# Tuning a nanobody against a LysR family transcriptional regulator

Our target is a LysR family transcriptional regulator from Holdemanella.

Here is the target sequence: MNLTKYDVFFKVLETKTISQAAKELGYSQSAVSQTIKSLEEELEATLFIRQKSGVILSKDGHAYLPYLKSVQASLANLRTKKQEMKGLDQAILRIGTFTSISRHLLPSLMKEFIEMYNLNCIKVNIQILNNNY

And here is the starting nanobody, numbered sequentially along its chain: QVQLQESGGGLVQSGGSLRLSCAASRNYVISGVVGWYRQAPGNQRELVASIDLFDRTKYVDSVKGRFTISRDIAENTVYLQMNSLNPEDTAVYYCKGQLLDDDELDDYWGKGTQVTVSS

Folding the sequences together gives this model.
Amino acid sequence: MNLTKYDVFFKVLETKTISQAAKELGYSQSAVSQTIKSLEEELEATLFIRQKSGVILSKDGHAYLPYLKSVQASLANLRTKKQEMKGLDQAILRIGTFTSISRHLLPSLMKEFIEMYNLNCIKVNIQILNNNY
Amino acid sequence: QVQLQESGGGLVQSGGSLRLSCAASRNYVISGVVGWYRQAPGNQRELVASIDLFDRTKYVDSVKGRFTISRDIAENTVYLQMNSLNPEDTAVYYCKGQLLDDDELDDYWGKGTQVTVSS
Repeated sequence: MNLTKYDVFFKVLETKTISQAAKELGYSQSAVSQTIKSLEEELEATLFIRQKSGVILSKDGHAYLPYLKSVQASLANLRTKKQEMKGLDQAILRIGTFTSISRHLLPSLMKEFIEMYNLNCIKVNIQILNNNY
Repeated sequence: QVQLQESGGGLVQSGGSLRLSCAASRNYVISGVVGWYRQAPGNQRELVASIDLFDRTKYVDSVKGRFTISRDIAENTVYLQMNSLNPEDTAVYYCKGQLLDDDELDDYWGKGTQVTVSS
């Protein structure tokens, strides 16, 4: 799915600058700024205040924040359903394991998992937990 | 004028519970990271728990599983629910928050609230 104005809003909130948000999203700064402006026009409110070192969330932005979070959560659920309907054939499975578990147990567990869900293509990243985490 | 005010401290028996509140005055909005800190006599002030705008939380290991930080945007208040208290939790608890006043974001400390846990 394409990035939405809500994805842009939350990236700006996280990075606290238009420039870093643009960099992380792969957009120009003007594209990010214009997207935020469009959202602000739709809500008839200023969401971000310019500061010396970037942006901060306005009082109106704080009032909208719970609702914007709800929209973003619903979009995340929609994206998850899209992946579910494509199956797990393009999923990335990240497994934290200890060395002895990965050597002796993980191959058979992965085989059963793949067979149980009829997965055609799975990328598996195994992270060895150094016994101290 | 006080920008952050803690409440809910007091004396409690070991194993008991308290709920601390940190309220921003009405001219301010809690806009960034809010943290609860504590300071026992003779010690440095230490971070206990924090929460950000994304509701991501952090806890010091000694309180993990016993303390819960939360926020209520409508009440402009951050809470610290403290369960299974023990005498080592005795301290003055301070709220530190990033507050928005019109167009300015700055850090503020509350005055502190005493928590005393008897054995």

Every structure and outcome we discuss is a computed prediction, without experimental confirmation.

## 1. V29I and F54L

We begin with V29I and F54L. The binder's Val29, in CDR1, rests against the target's Lys59 and His62, and Phe54, in CDR2, against its Leu13 and Glu14. Introducing the pair increases predicted affinity, so this variant becomes our reference, the design we build on and compare against.

Ile29 keeps the same partners, while Leu54 adds the target's Phe10. Nearby, binder Leu53 gains target Leu13, and binder Asn27 loses a backbone hydrogen bond to target Lys59. Leucine may fit this helical surface better than a flat ring, though we cannot separate the two changes.

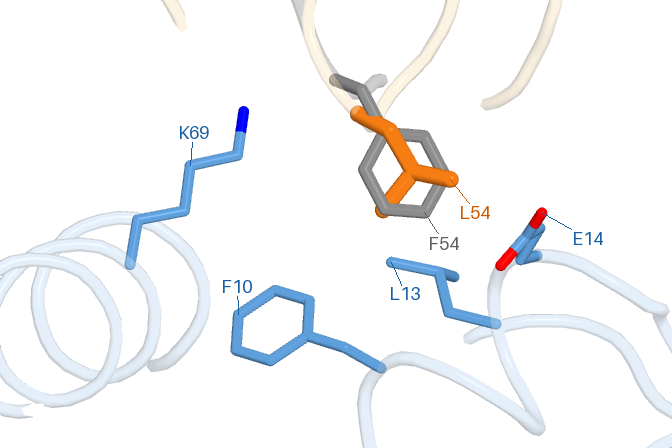
F54L beside target Phe10, Leu13, Glu14 and Lys69, with the old side chain gray, the new one orange and target residues blue. These views use one predicted model apiece and draw its polar contacts as dashes; only those that persist from model to model count as bonds in the text.

## 2. S31T, L53V and D103W

Now consider S31T, L53V and D103W. The binder's Ser31 hydrogen-bonds to target His62. Its Leu53 touches target Leu13 and His62, with a backbone hydrogen bond to Lys69, and its Asp103, in CDR3, touches target Ile49, with a backbone hydrogen bond to Gln51.

As modeled, the trio appears to impair binding severely. No reliable binding position emerges, so contacts cannot tell us which change is responsible.

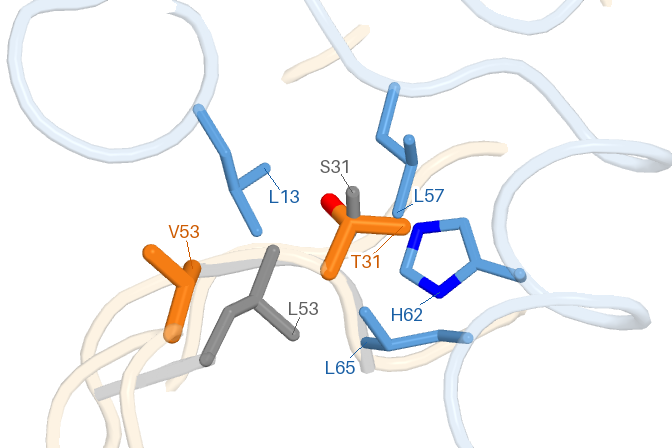
L53V and S31T, laid onto the reference pose, with target Leu13, Leu57, His62 and Leu65.

## 3. S31T, L53Y and L100M

Here S31T and L53Y alter those same neighbors of target His62, while L100M replaces a CDR3 leucine that grazes the target from Ile56 to Lys59 and at His62. This set is predicted to underperform the reference by a wide margin.

The binder cannot be placed with confidence. Tyrosine might crowd the space leucine occupies, but either companion could contribute.

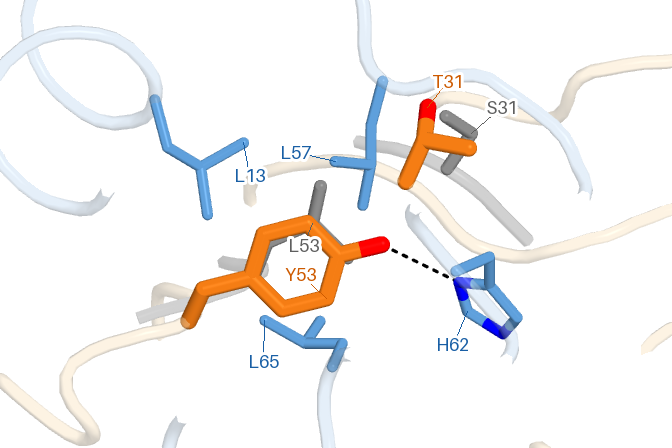
L53Y and S31T with target Leu13, Leu57, His62 and Leu65.

## 4. S31T, L54M and D55Y

Take S31T with L54M and D55Y. In the reference, Ser31 meets target His62, Leu54 spans target Phe10, Leu13 and Glu14, and Asp55, in CDR2, forms a salt bridge with target Lys69. Predicted binding after these changes is reduced.

Thr31 keeps the hydrogen bond but loses its packing, Met54 lets go of Glu14, and Tyr55 lies against Lys69 without pairing charges. Binder Leu53 gains target Leu65, but binder Asp103 loses both its contacts. The missing salt bridge is one plausible cost among several.

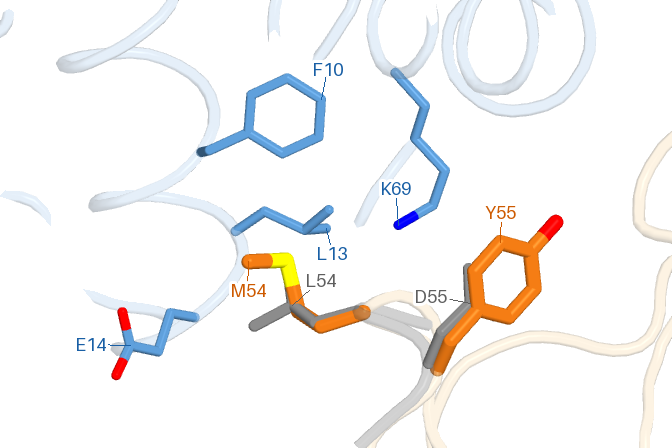
L54M and D55Y with target Phe10, Leu13, Glu14 and Lys69.

## 5. L54H

What about L54H alone, replacing the leucine that covers target Phe10, Leu13 and Glu14? It is a large loss for predicted binding.

We get no dependable pose, and here a single change is responsible. Histidine's polar ring is probably a poor partner for the oily side chains of Phe10 and Leu13.

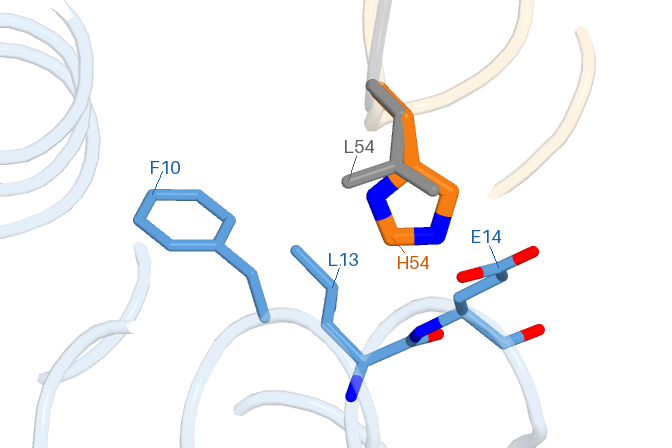
L54H, laid onto the reference pose, with target Phe10, Leu13 and Glu14.

## 6. I29F, L54V and L105I

I29F enlarges the residue against target Lys59 and His62, L54V shortens the one reaching target Phe10, and L105I reshapes a CDR3 contact with target Ile56. Judged against the reference, this variant's predicted hold is far looser.

Its placement is too uncertain to read contacts from. All three replacements are hydrophobic, which suggests that size and shape matter too.

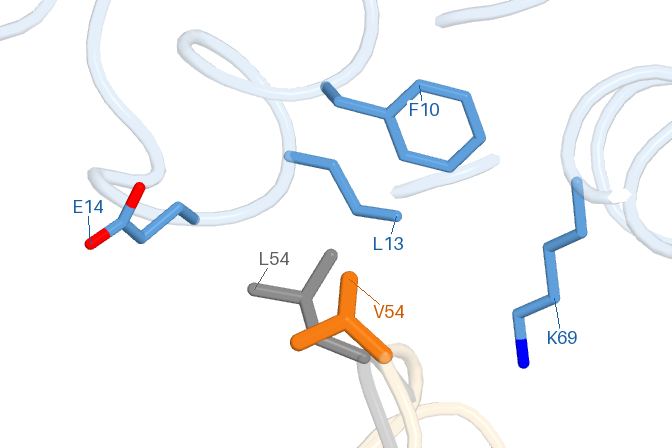
L54V, laid onto the reference pose, with target Phe10, Leu13, Glu14 and Lys69.

## 7. S31D and L105F

S31D puts a charge where serine hydrogen-bonds to target His62, and L105F puts a ring where leucine meets target Ile56. Introducing them sharply decreases predicted affinity.

No convincing complex forms. Burying a carboxylate may be costly, or phenylalanine may be too bulky; we cannot tell which.

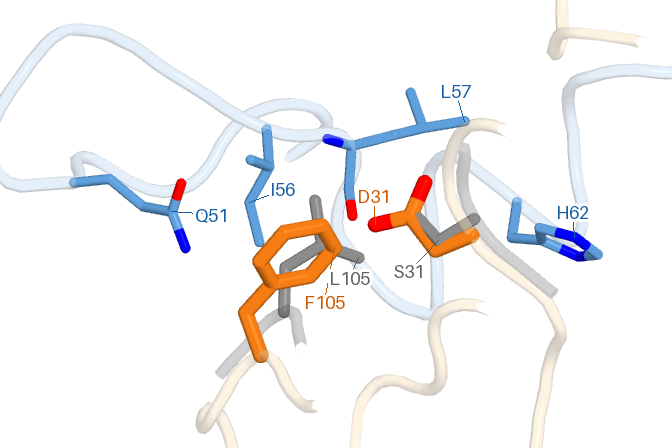
S31D and L105F with target Gln51, Ile56, Leu57 and His62.

## 8. I29V, L53D and L54F

I29V and L54F restore the starting residues facing target Lys59 and Leu13, respectively, while L53D replaces the leucine against target Leu13 and His62. The modeled combination appears to weaken binding greatly, and leaves no trustworthy pose.

Notice that this is simply the starting design plus L53D. That design has a defined interface, so suspicion falls on putting a charge into a hydrophobic contact.

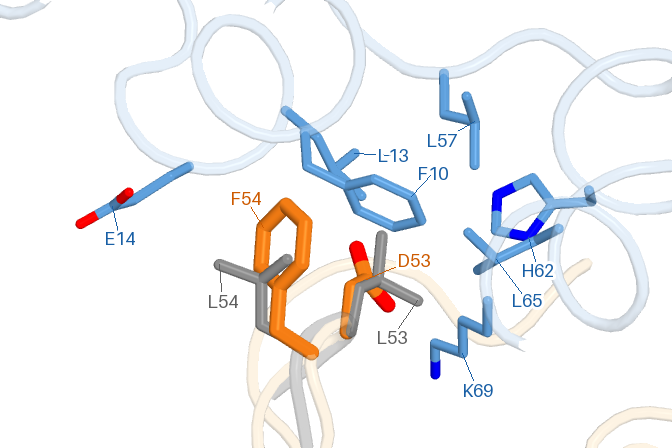
L53D and L54F, laid onto the reference pose, with target Phe10, Leu13, Glu14, Leu57, His62, Leu65 and Lys69.

## 9. L54V and D103A

L54V and D103A trim two side chains, one touching target Phe10, Leu13 and Glu14, the other target Ile49. In the prediction, this pair underperforms the reference.

Val54 no longer reaches Phe10, and Ala103 only brushes the target, without the backbone hydrogen bond to its Gln51. Binder Ser31 also loses its packing against target His62. The binder's Arg56 and framework Ile73 pick up target Glu14 and Lys69, respectively, apparently too little to compensate.

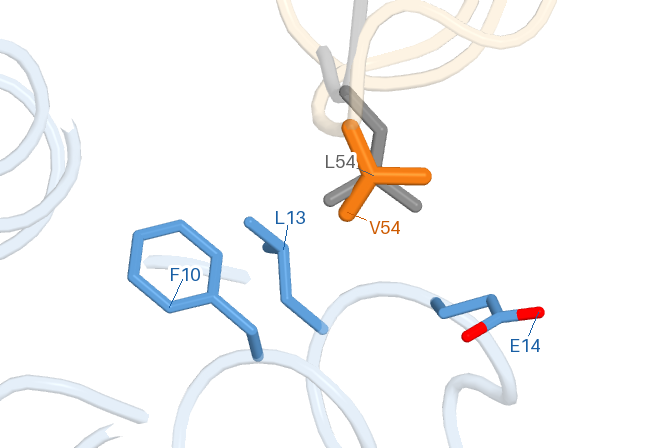
L54V with target Phe10, Leu13 and Glu14.

## 10. I30F, D55G and L100I

We turn to I30F, D55G and L100I. The binder's Ile30, in CDR1, skims target His62, Asp55 pairs with target Lys69, and Leu100 lightly touches the stretch around target Ser58. Binding after these changes is predicted to be much reduced.

There is no reliable pose to inspect. Glycine cannot make the salt bridge and may loosen CDR2, though the other changes could matter as well.

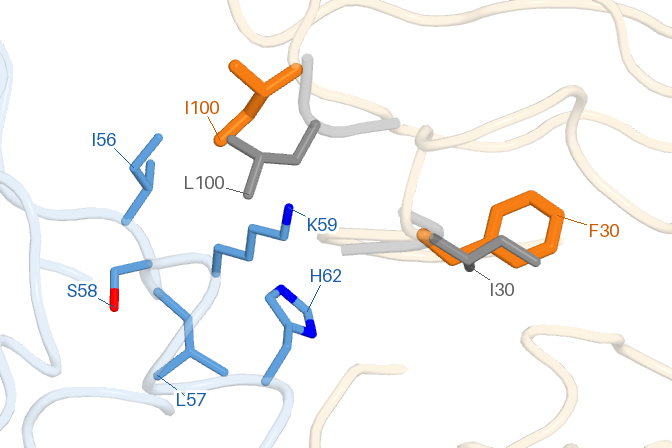
L100I and I30F, laid onto the reference pose, with target Ile56, Leu57, Ser58, Lys59 and His62.

## 11. D101K

D101K reverses the charge of a CDR3 residue that has no lasting contact with the target. It is a gain for predicted binding, and we carry it into the reference.

Lys101 finds no steady partner either, so contacts do not explain the result. Longer-range electrostatics or loop shape might.

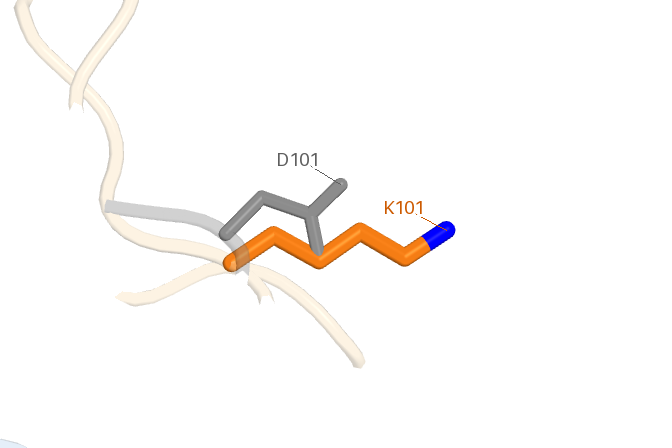
D101K, with no target residue close enough to be drawn.

## 12. K58N, Q98A and D103G

K58N in CDR2 and Q98A in CDR3 alter binder residues without steady target contacts, while D103G replaces the aspartate engaging target Ile49 and Gln51. Compared with the reference, the modeled grip is much looser.

The binder's position is unresolved. Losing the Ile49 contact or making CDR3 more flexible could be the cause, but D103G is not tested alone.

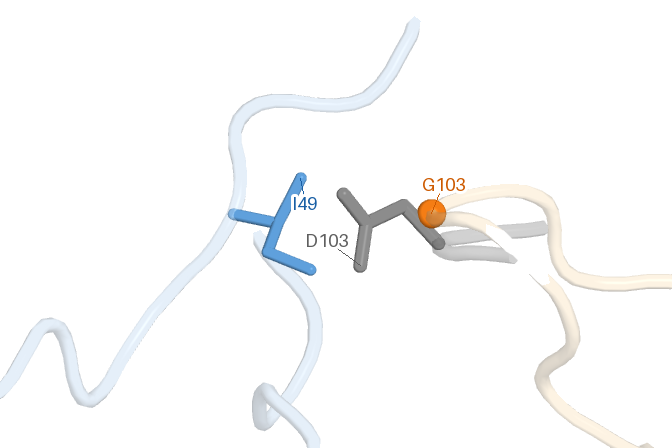
D103G with target Ile49.

## 13. T57A, K58D and Q98P

Now we have T57A and K58D in CDR2, with Q98P in CDR3. None of the old residues touches the target consistently. Introducing the three increases predicted affinity, and all join the reference.

The new residues make no steady contacts to account for this. Proline restricts the backbone and might steady CDR3, but we cannot credit any one change.

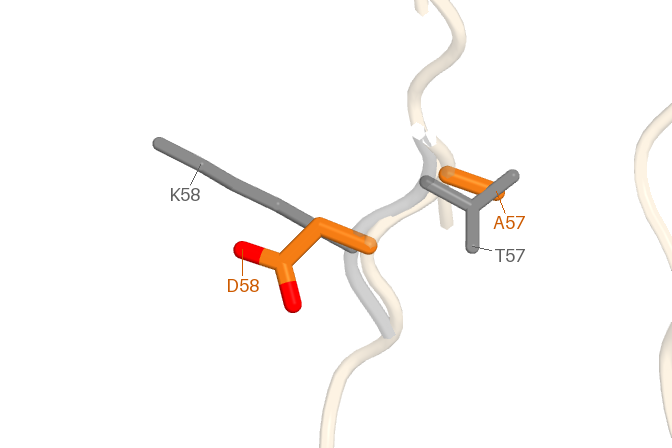
T57A and K58D, with no target residue close enough to be drawn.

## 14. L54I and D55N

L54I moves a branch in the side chain covering target Phe10, Leu13 and Glu14, and D55N neutralizes the partner of target Lys69. As modeled, the pair appears to impair binding badly.

Ile54 retains only Leu13, and Asn55 hardly reaches Lys69. Two chemically conservative changes thus remove both packing and a salt bridge, which likely explains the size of the loss.

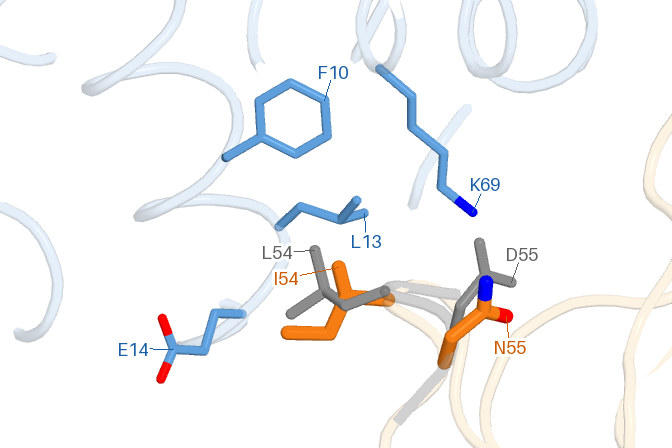
L54I and D55N with target Phe10, Leu13, Glu14 and Lys69.

## 15. I29T, I30S and L53Y

I29T and I30S make CDR1 more polar where it meets target Lys59 and His62. L53Y replaces a leucine that now nestles against target Leu13, Leu57 and Leu65. This set is predicted to fall far below the reference.

No dependable arrangement emerges. Weaker hydrophobic packing in either loop is a possible reason.

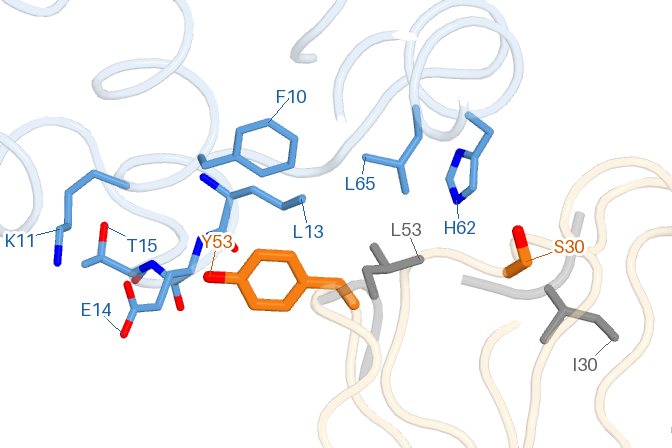
L53Y and I30S, laid onto the reference pose, with target residues including Phe10, Leu13, His62 and Leu65.

## 16. L53Y

Take L53Y by itself, where leucine touches those three target leucines and makes a backbone hydrogen bond to target Lys69. Predicted binding after this change is greatly reduced.

Tyrosine alone is enough to lose a reliable pose, probably because its large, polar-tipped ring fits poorly among the leucines. That could also explain variants 3 and 15, without clearing their other changes.

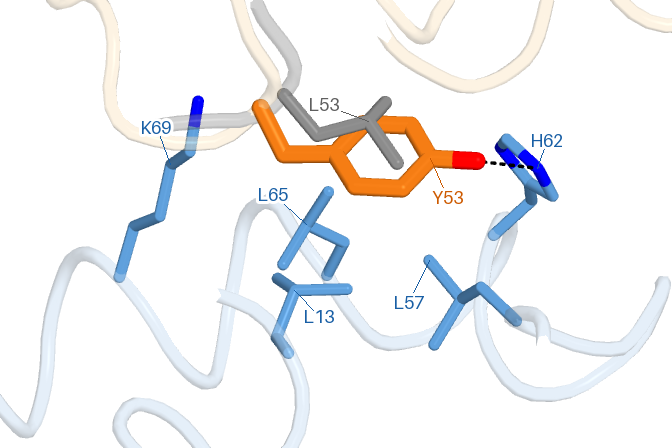
L53Y with target Leu13, Leu57, His62, Leu65 and Lys69.

## What this target wants

Our best design is variant 13, carrying V29I, F54L, T57A, K58D, Q98P and D101K. It is predicted to bind far better than the start, with a confidently modeled interface.

Here is its sequence: QVQLQESGGGLVQSGGSLRLSCAASRNYIISGVVGWYRQAPGNQRELVASIDLLDRADYVDSVKGRFTISRDIAENTVYLQMNSLNPEDTAVYYCKGPLLKDDELDDYWGKGTQVTVSS

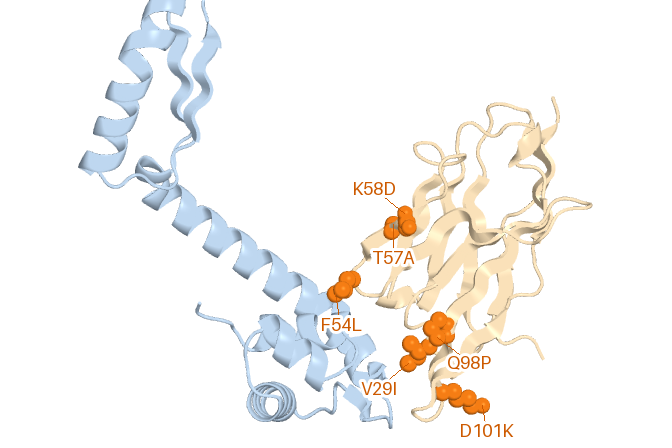
The whole final complex, with the target pale blue, the binder pale orange and side chains that differ from the start as orange spheres.

The predictions favor two leucines in the binder's CDR2: Leu53 against target Leu13, Leu57 and Leu65, and Leu54 across target Phe10, Leu13 and Glu14. Complementary charges sit beside them, with binder Asp55 bridging to target Lys69 and binder Arg56 to target Glu14.

Around this core, the favored design has hydrophobic Ile29 against target Lys59 and His62, and small Ser31 hydrogen-bonding to that histidine. Framework Ile73 meets target Leu65 and Pro66. In CDR3, Leu100 rests on target Ser58 and Lys59, Asp103 on target Ile49, and Leu105 on target Ile56. These preferences are less certain, since none is tested alone.

The predictions argue most clearly against tyrosine or aspartate at binder position 53 and histidine at 54. Every variant replacing Ser31, Asp55 or Asp103 also loses ground, always alongside other changes. So they favor preserving the leucine pair and its neighboring charges, while exploring loop positions outside the direct contacts.